The target is a phage tail protein, or possibly one domain of it. Its binding site is made mostly of loops, where aromatic side chains lie among charged ones, many of them acidic.

Target sequence: MHEHYTLTRQDNGASIVLPQDMRWTDEYDWSAVAQAAPERTLSGAQVIQQGVKRSGRPITLAGDWVWLDLGVIRTLRDWTDVPELMMTLTHYDGREFNVMFRLHDKAFNNIAPVHFATPETDAERYTAEICLMTV

Starting design, an 87-residue minibinder: SLEEIERRLERAERIYEREVEKSGRAFERNMRFITRQYEKAVRNAGGVTEELLERDEKQKRIDAEGYERFLEYIEEVYERDVERALQ

In silico complex, binder last:
């Protein structure tokens, strides 16, 4: 039984495992139909324009109980420096997506160590927000 | 000094209580969020399905298990803080 996400580079097959505790926070906040802001004509009629989005669906993974080790964080940082990196995200429910990092949204947000007490530095567990998009 | 030890113990207790309270509030927010996501999925599907029910139950169980692990961690931190305060 597979209970985690997998993020795999398409260029070399390297893979990392992300915990099932991460949620796809924006799964239902996206529409395939783009709509420009309504406009009004001189007669007062409303003009609405729509288009079809082909890709770029956001996949933001985050969670309050996410525990990533430092090695995973460093690997992900290294991957964000690879130009035009294509990856496959496998959701813990089995769905697969072709993805890239959303670099314009800072591929990582809210990286913080899990523990509260100082000076304990050897927990090496972090929470983070990972920003991807479909391609 | 004894007074310094007492201050360290009080701090450890305040941190523990604060983190338990924060975690409980986060758990409640997470449960509401998961329920809202389920409701959106049902609307998109045009009704309830067995798959959507199972997905909702699994997501809630995953979050509850994570919350329980986090509470255990908070307790471990508290025990370490107490041990260090006494040394």
């Amino acid at each position: 039984m597979h209970e985690h996400y997998t993020l795999t580079r398409q260029d070399n097959g390297a893979s990392i495992v992300l915990p099932q505790d991460m949620r796809w926070t924006d799964e239902y906040d996206w529409s395939a139909v783009a709509q420009a802001a309504p406009e009004r004509t001189l007669s007062g009629a409303q003009v609405i324009q729509q288009g079809v989005k082909r890709s770029g669906r956001p996949i933001t993974l985050a969670g309050d109980w996410v525990w990533l080790d430092l090695g995973v964080i460093r690997t992900l940082r290294d991957w964000t420096d690879v130009p035009e990196l294509m990856m496959t995200l496998t959701h813990y429910d089995g769905r697969e997506f072709n993805v890239m990092f959303r670099l314009h949204d800072k591929a990582f947000n809210n990286i913080a160590p899990v523990h509260f007490a100082t000076p304990e530095t050897d927990a090496e567990r972090y929470t983070a927000e990972i920003c991807l998009m479909t391609v | 000094s004894l007074e310094e030890i007492e201050r360290r113990l009080e701090r450890a207790e305040r941190i523990y209580e604060r983190e338990v309270e924060k975690s409980g509030r986060a758990f409640e927010r997470n449960m509401r969020f998961i329920t809202r996501q389920y409701e959106k999925a049902v609307r998109n599907a045009g009704g309830v399905t067995e798959e959507l029910l199972e997905r909702d139950e699994k997501q809630k169980r995953i979050d509850a298990e994570g919350y329980e692990r986090f509470l255990e961690y908070i307790e471990e931190v508290y025990e370490r803080d107490v041990e260090r305060a006494l040394q």

Two binder helices meet the site. At one end, binder Q37, K40 and A41 of helix 1 and R55 of helix 2 gather around target Y28. In the middle, binder S23, A26, D63, Y67 and F70 surround target W65. At the other end, binder E19, F70 and Y73 rest against target F116. Each variant is made from the best design so far, called the parent, and compared with it. All structures and binding outcomes here are predictions, with no experimental measurements behind them.

The first variant changes R to K at position 55 and R to Y at position 69, both in helix 2. In the parent, R55 hydrogen-bonds to target Y28 and lies near the like-charged target R95, while R69 forms a salt bridge with target D21. The modelled interaction gets much weaker, and no reliable binding arrangement emerges. Lysine has less reach than arginine and tyrosine has no positive charge, so either mutation could remove a useful polar contact.

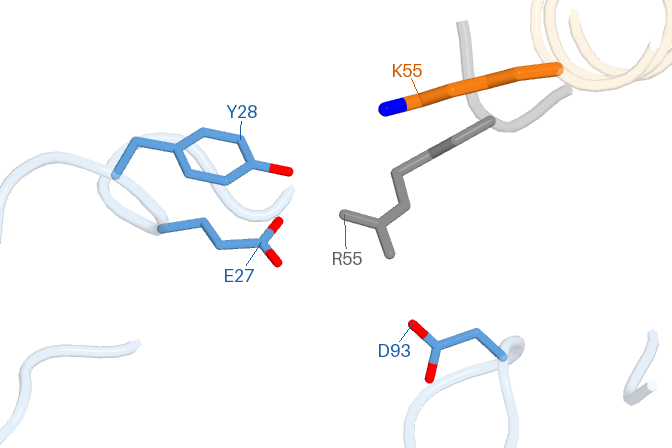
R to K at binder position 55, with the old side chain in gray, the new one in orange, and target E27, Y28 and D93 in blue. In every panel, a dashed line is a polar contact in that particular model; the description keeps to bonds found in a majority of the models.

A single mutation, K to Y at position 58 in helix 2, replaces a lysine that pairs with target E3 and leans on target Y92. It is predicted to destabilize the complex. The binder's placement becomes uncertain, but a plausible cause is that a neutral ring cannot replace the salt bridge.

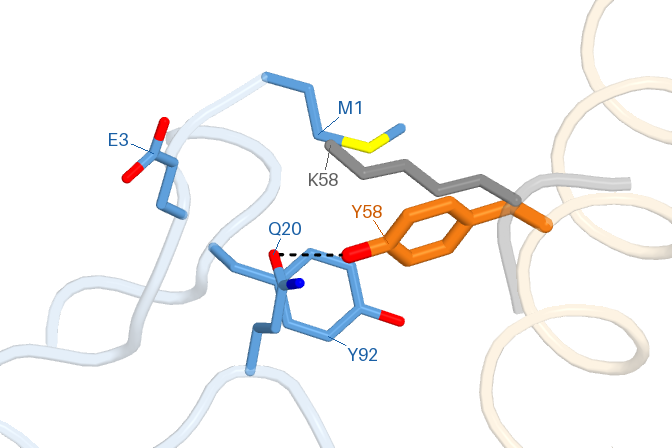
K to Y at position 58, shown with target M1, E3, Q20 and Y92.

Further along helix 2, D to S at position 63 alters a residue that forms a salt bridge with target R23 and meets target W65 through both packing and hydrogen bonds. The modelled interaction becomes far weaker, leaving no dependable structure to inspect. Serine is shorter and uncharged, and probably cannot sustain this network at the center of the site.

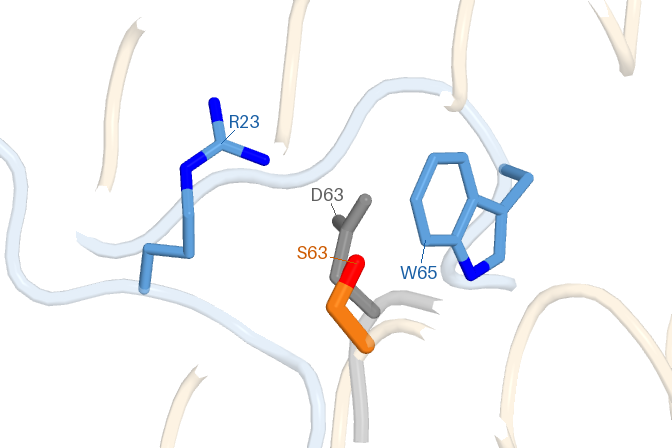
D to S at position 63, beside target R23 and W65.

The next variant combines A to F at position 41 with R to K at position 69. The small A41 sits against target Y28, and R69 pairs with target D21. Together the mutations are predicted to destabilize the complex greatly. The new contacts cannot be established. Phenylalanine may crowd target Y28, or lysine may reach D21 poorly despite keeping the charge.

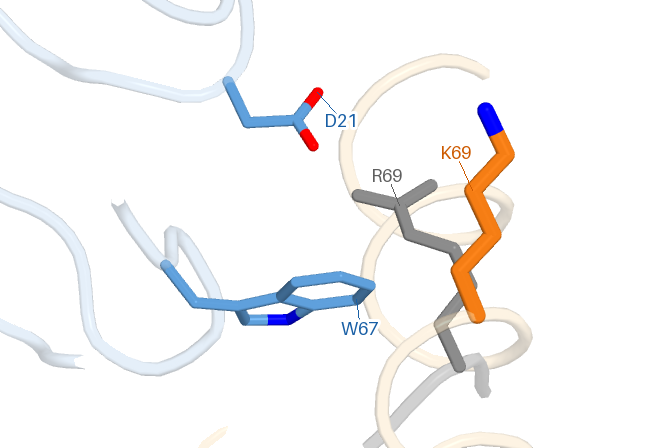
R to K at position 69, with target D21 and W67.

In helix 1, Q to E at position 37 changes a side chain that lies against target Y28. The modelled interaction weakens sharply, and the binder has no well-defined position. Because the two residues are almost the same size, chemistry is the likelier cause: glutamate gives up the amide's hydrogen-bond donor and brings a negative charge toward the target's acidic stretch of D26, E27 and D29.

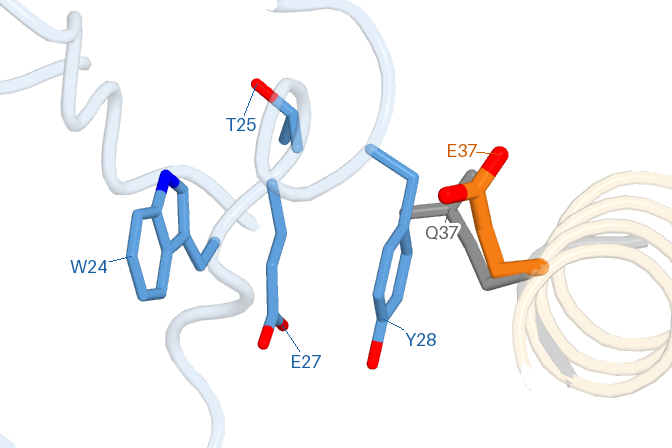
Q to E at position 37, overlaid on the parent's pose with target W24, T25, E27 and Y28.

Another variant pairs R to N at position 55 with R to Y at position 69, replacing the arginines that contact target Y28 and D21, respectively. A large destabilization is predicted, with no trustworthy pose. Asparagine may be too short to reach target Y28. However, this variant shares its tyrosine with the first one, so the change at position 69 could account for both results.

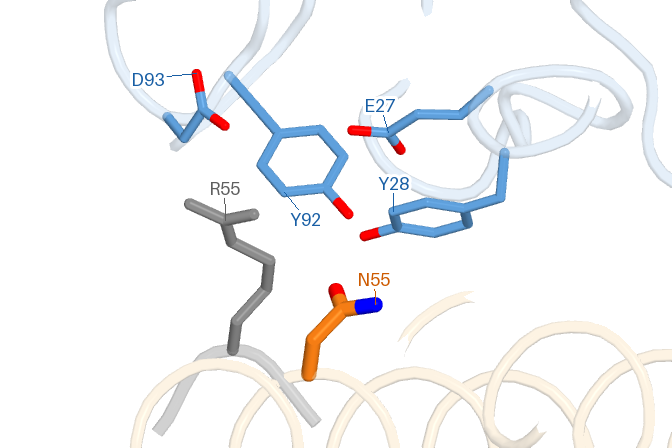
R to N at position 55, near target E27, Y28, Y92 and D93.

F to E at position 33 and Y to K at position 73 exchange one aromatic residue on each helix for a charged one. F33 touches target R23 and T25. Y73 spreads across target W67, V114, H115, F116 and R125, and hydrogen-bonds to H115. The modelled interaction gets weaker. E33 finds no lasting partner, K73 keeps only target W67, and the binder shifts. Binder I15, R18 and E19 pick up contacts with target H115, V114 and W67, while binder S23 leaves target W65 and binder K40 leaves target Y28 and D29. Losing the broad tyrosine contact may matter, though the two mutations cannot be separated here.

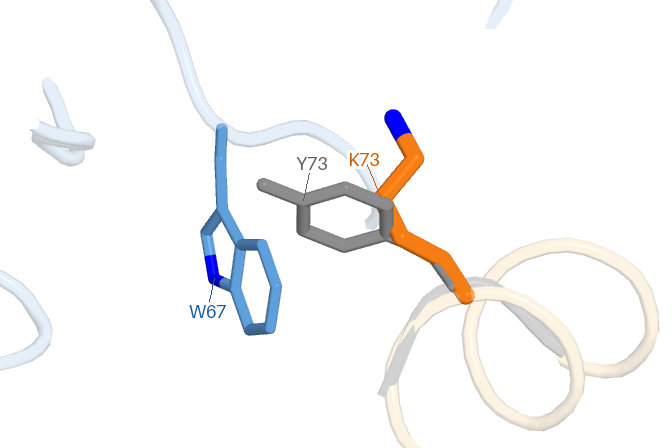
Y to K at position 73 beside target W67, with the parent overlaid on the variant's pose.

N to Q at position 44 lengthens a helix 1 side chain that only grazes target Y28. This mutation is predicted to stabilize the complex, and the variant replaces the starting design as parent. Q44 settles against target Y28 and hydrogen-bonds to its backbone, suggesting that the extra methylene brings the amide within reach. Elsewhere, binder R80 gains a salt bridge with target D122.

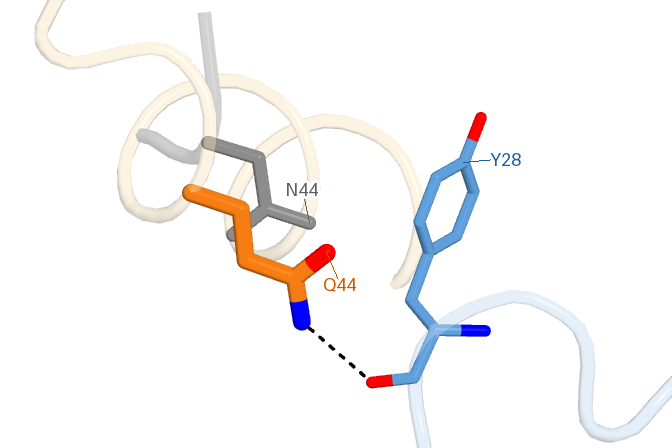
N to Q at position 44, next to target Y28.

With Q44 in place, N to H at position 30 in helix 1 is combined with I to T at position 74 in helix 2. N30 hydrogen-bonds to target D64, and I74 contacts target F116. The modelled interaction is much weaker, and the binding geometry is unresolved. Histidine may fit the hydrogen bond poorly, while threonine offers the target's phenyl ring less nonpolar surface.

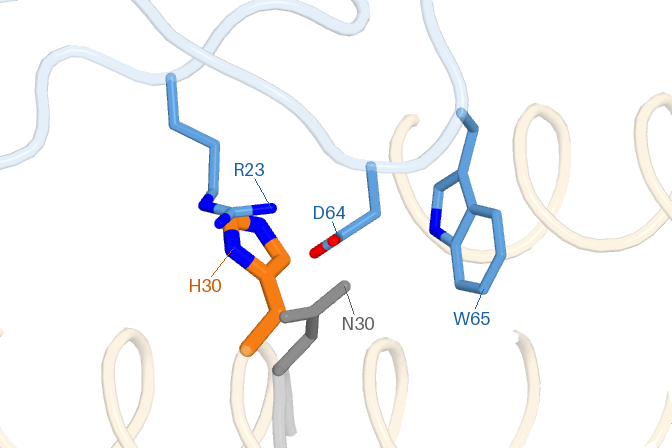
N to H at position 30, overlaid on the parent's pose with target R23, D64 and W65.

Helix 2 next receives R to Y at position 55 and I to S at position 62. In this parent, R55 forms a salt bridge with target E27 as well as its hydrogen bond to Y28, and I62 nestles against target Q20 and Y92. The pair is predicted to destabilize the complex severely. Without a credible pose, the loss of charge and the loss of hydrophobic packing both remain possible causes.

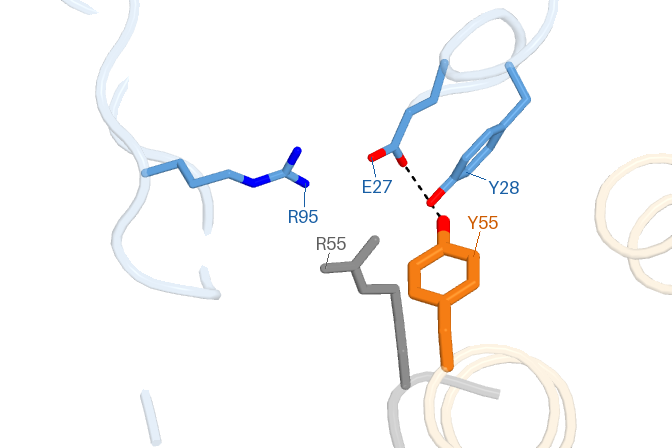
R to Y at position 55, with target E27, Y28 and R95.

N to F at position 30 changes only the hydrogen-bond partner of target D64. The modelled interaction gets far weaker, and the binder cannot be placed reliably. This result isolates position 30 and suggests that a bulky ring with no hydrogen-bond donor is a poor substitute for a compact amide facing a carboxylate.

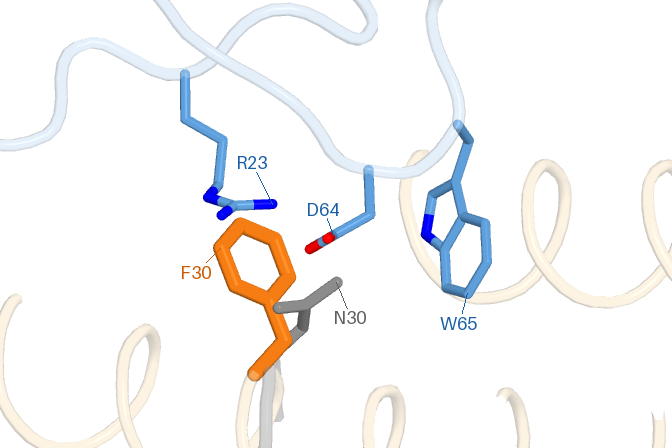
N to F at position 30, superimposed on the parent's pose near target R23, D64 and W65.

N to M at position 30 comes together with K to I at position 40. The asparagine bonds to target D64, while the lysine lies along target Y28 and pairs with D29. Strong destabilization is predicted, again without a settled arrangement. Both mutations remove polar groups, so neither can be singled out, although all three replacements at position 30 are consistent with a preference for asparagine's size and hydrogen bonding.

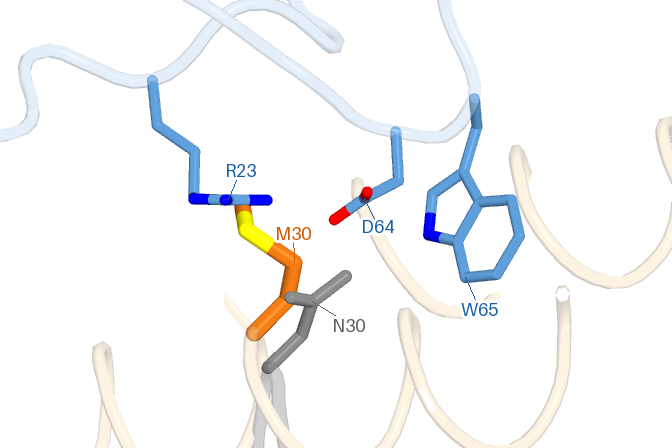
N to M at position 30, placed on the parent's pose with target R23, D64 and W65.

The following variant carries F to R at position 70 and E to R at position 72, both in helix 2. F70 rests on target W65 and W67, whereas E72 has no consistent contact with the target. The modelled interaction gets stronger, and both mutations pass into the parent. R70 lies against target W65 and F116 and hydrogen-bonds to the backbone of V114, while R72 has no regular partner. Binder R69 gains a hydrogen bond to the backbone of target W65, binder R80 switches from target D122 to E120, and binder S23 loses touch with target W65. Arginine may suit position 70 because it can pack against rings while donating a hydrogen bond. The charge reversal at position 72 could also help near an acidic surface.

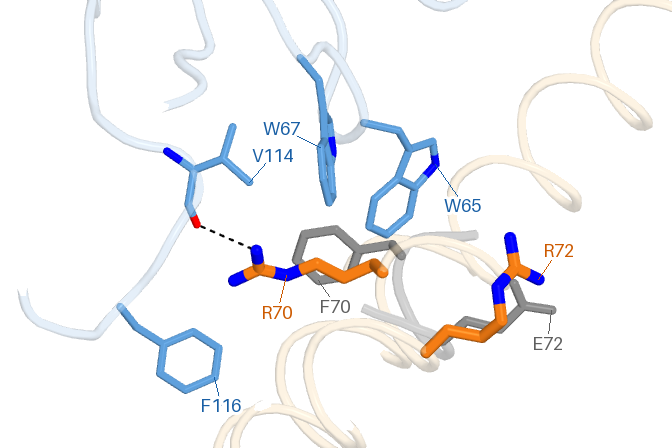
F to R at position 70 and E to R at position 72, with target W65, W67, V114 and F116.

R to I at position 55 is then paired with G to F at position 66, also in helix 2. In the current parent, R55 is notable only for its closeness to target R95, and G66 just brushes target D21 and W65. The mutations are predicted to destabilize the complex markedly, and no clear pose remains. Any relief of charge repulsion is apparently outweighed, perhaps because phenylalanine cannot fit where glycine lets the helix approach the target.

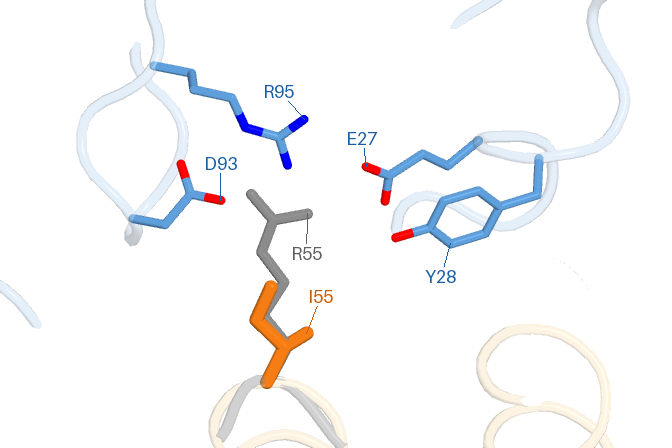
R to I at position 55, overlaid on the parent's pose with target E27, Y28, D93 and R95.

In helix 1, R to K at position 8 accompanies F to E at position 33. R8 makes no persistent target contact, and F33 now touches only target T25. This combination is predicted to stabilize the complex and becomes the parent. K8 likewise lacks a steady partner, but E33 forms a salt bridge with target R23. Binder I34 also meets that arginine, binder S23 returns to target W65, and binder Q37 hydrogen-bonds to the backbone of target Y28, while binder R69 loses its bond to the W65 backbone. The new salt bridge is a plausible contributor, though it is not tested alone. The same glutamate finds no partner in the earlier variant with K73, so its value appears to depend on the rest of the interface.

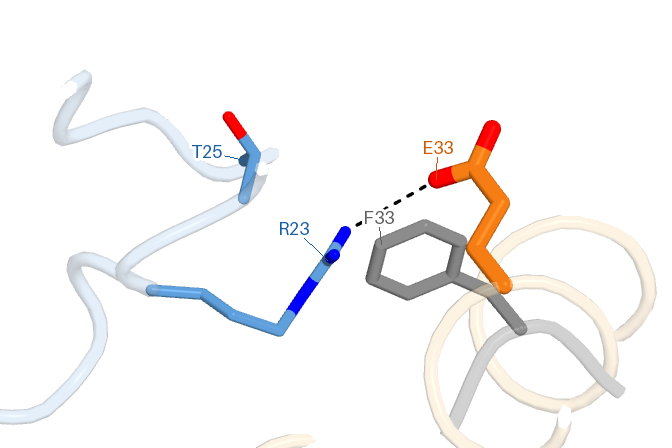
F to E at position 33, alongside target R23 and T25.

E to D at position 19 in helix 1 and R to E at position 80 in helix 2 alter a residue that touches target F116 and one that pairs with target E120. The modelled interaction gets weaker. D19 still reaches target F116, but E80 has no stable contact. Binder I15 and V77 both lose target F116, although binder A26 gains a contact with target D64. Replacing a salt bridge with like charges is a likely cost, and the shorter side chain at position 19 may also play a part.

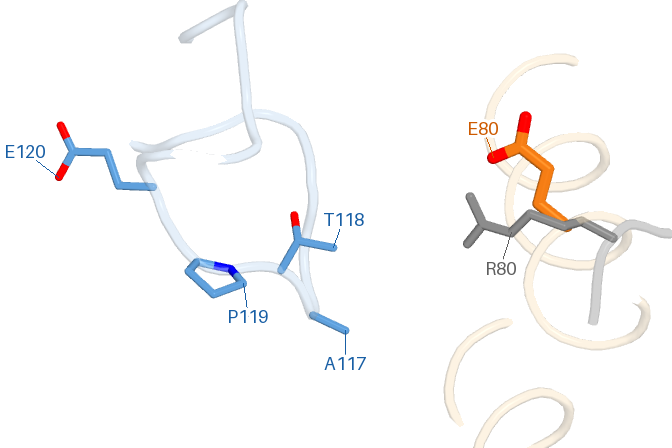
R to E at position 80, with target A117, T118, P119 and E120.

The best design overall carries R to K at position 8, F to E at position 33, N to Q at position 44, F to R at position 70 and E to R at position 72. Its modelled interaction is far stronger than that of the starting design, and its interface is predicted with confidence.

Final sequence: SLEEIERKLERAERIYEREVEKSGRAFERNMREITRQYEKAVRQAGGVTEELLERDEKQKRIDAEGYERRLRYIEEVYERDVERALQ

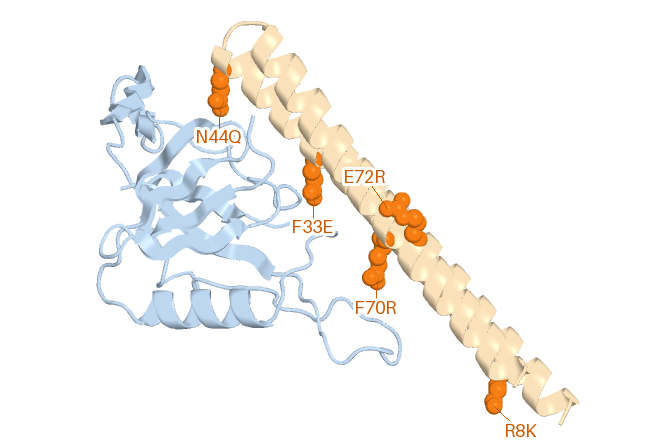
The whole final complex, with the target in pale blue, the binder in pale orange and the side chains that differ from the start as orange spheres.

The predictions favor a binder that covers target Y28, W65 and F116 while pairing with the polar groups around them. At target Y28, they favor neutral glutamines at binder positions 37 and 44 that reach the loop's backbone. Around target D64 and W65, they favor a compact amide at position 30 and aspartate at position 63, with arginine accepted at position 70. Near target Y92, lysine is preferred to tyrosine at position 58. Target F116 is covered by binder I15, E19, Y73, I74 and V77, a mostly hydrophobic group.

Evidence from paired mutations is less direct, but supports small residues at binder positions 41 and 66, a hydrophobic one at 62, and matched charges: binder K40, R55, R69 and R80 opposite target D29, E27, D21 and E120, and binder E33 opposite target R23. The changes to avoid, according to the predictions, are negative charge facing the acidic loops, bulky rings in place of small interface residues, and the removal of side chains that supply the central hydrogen bonds.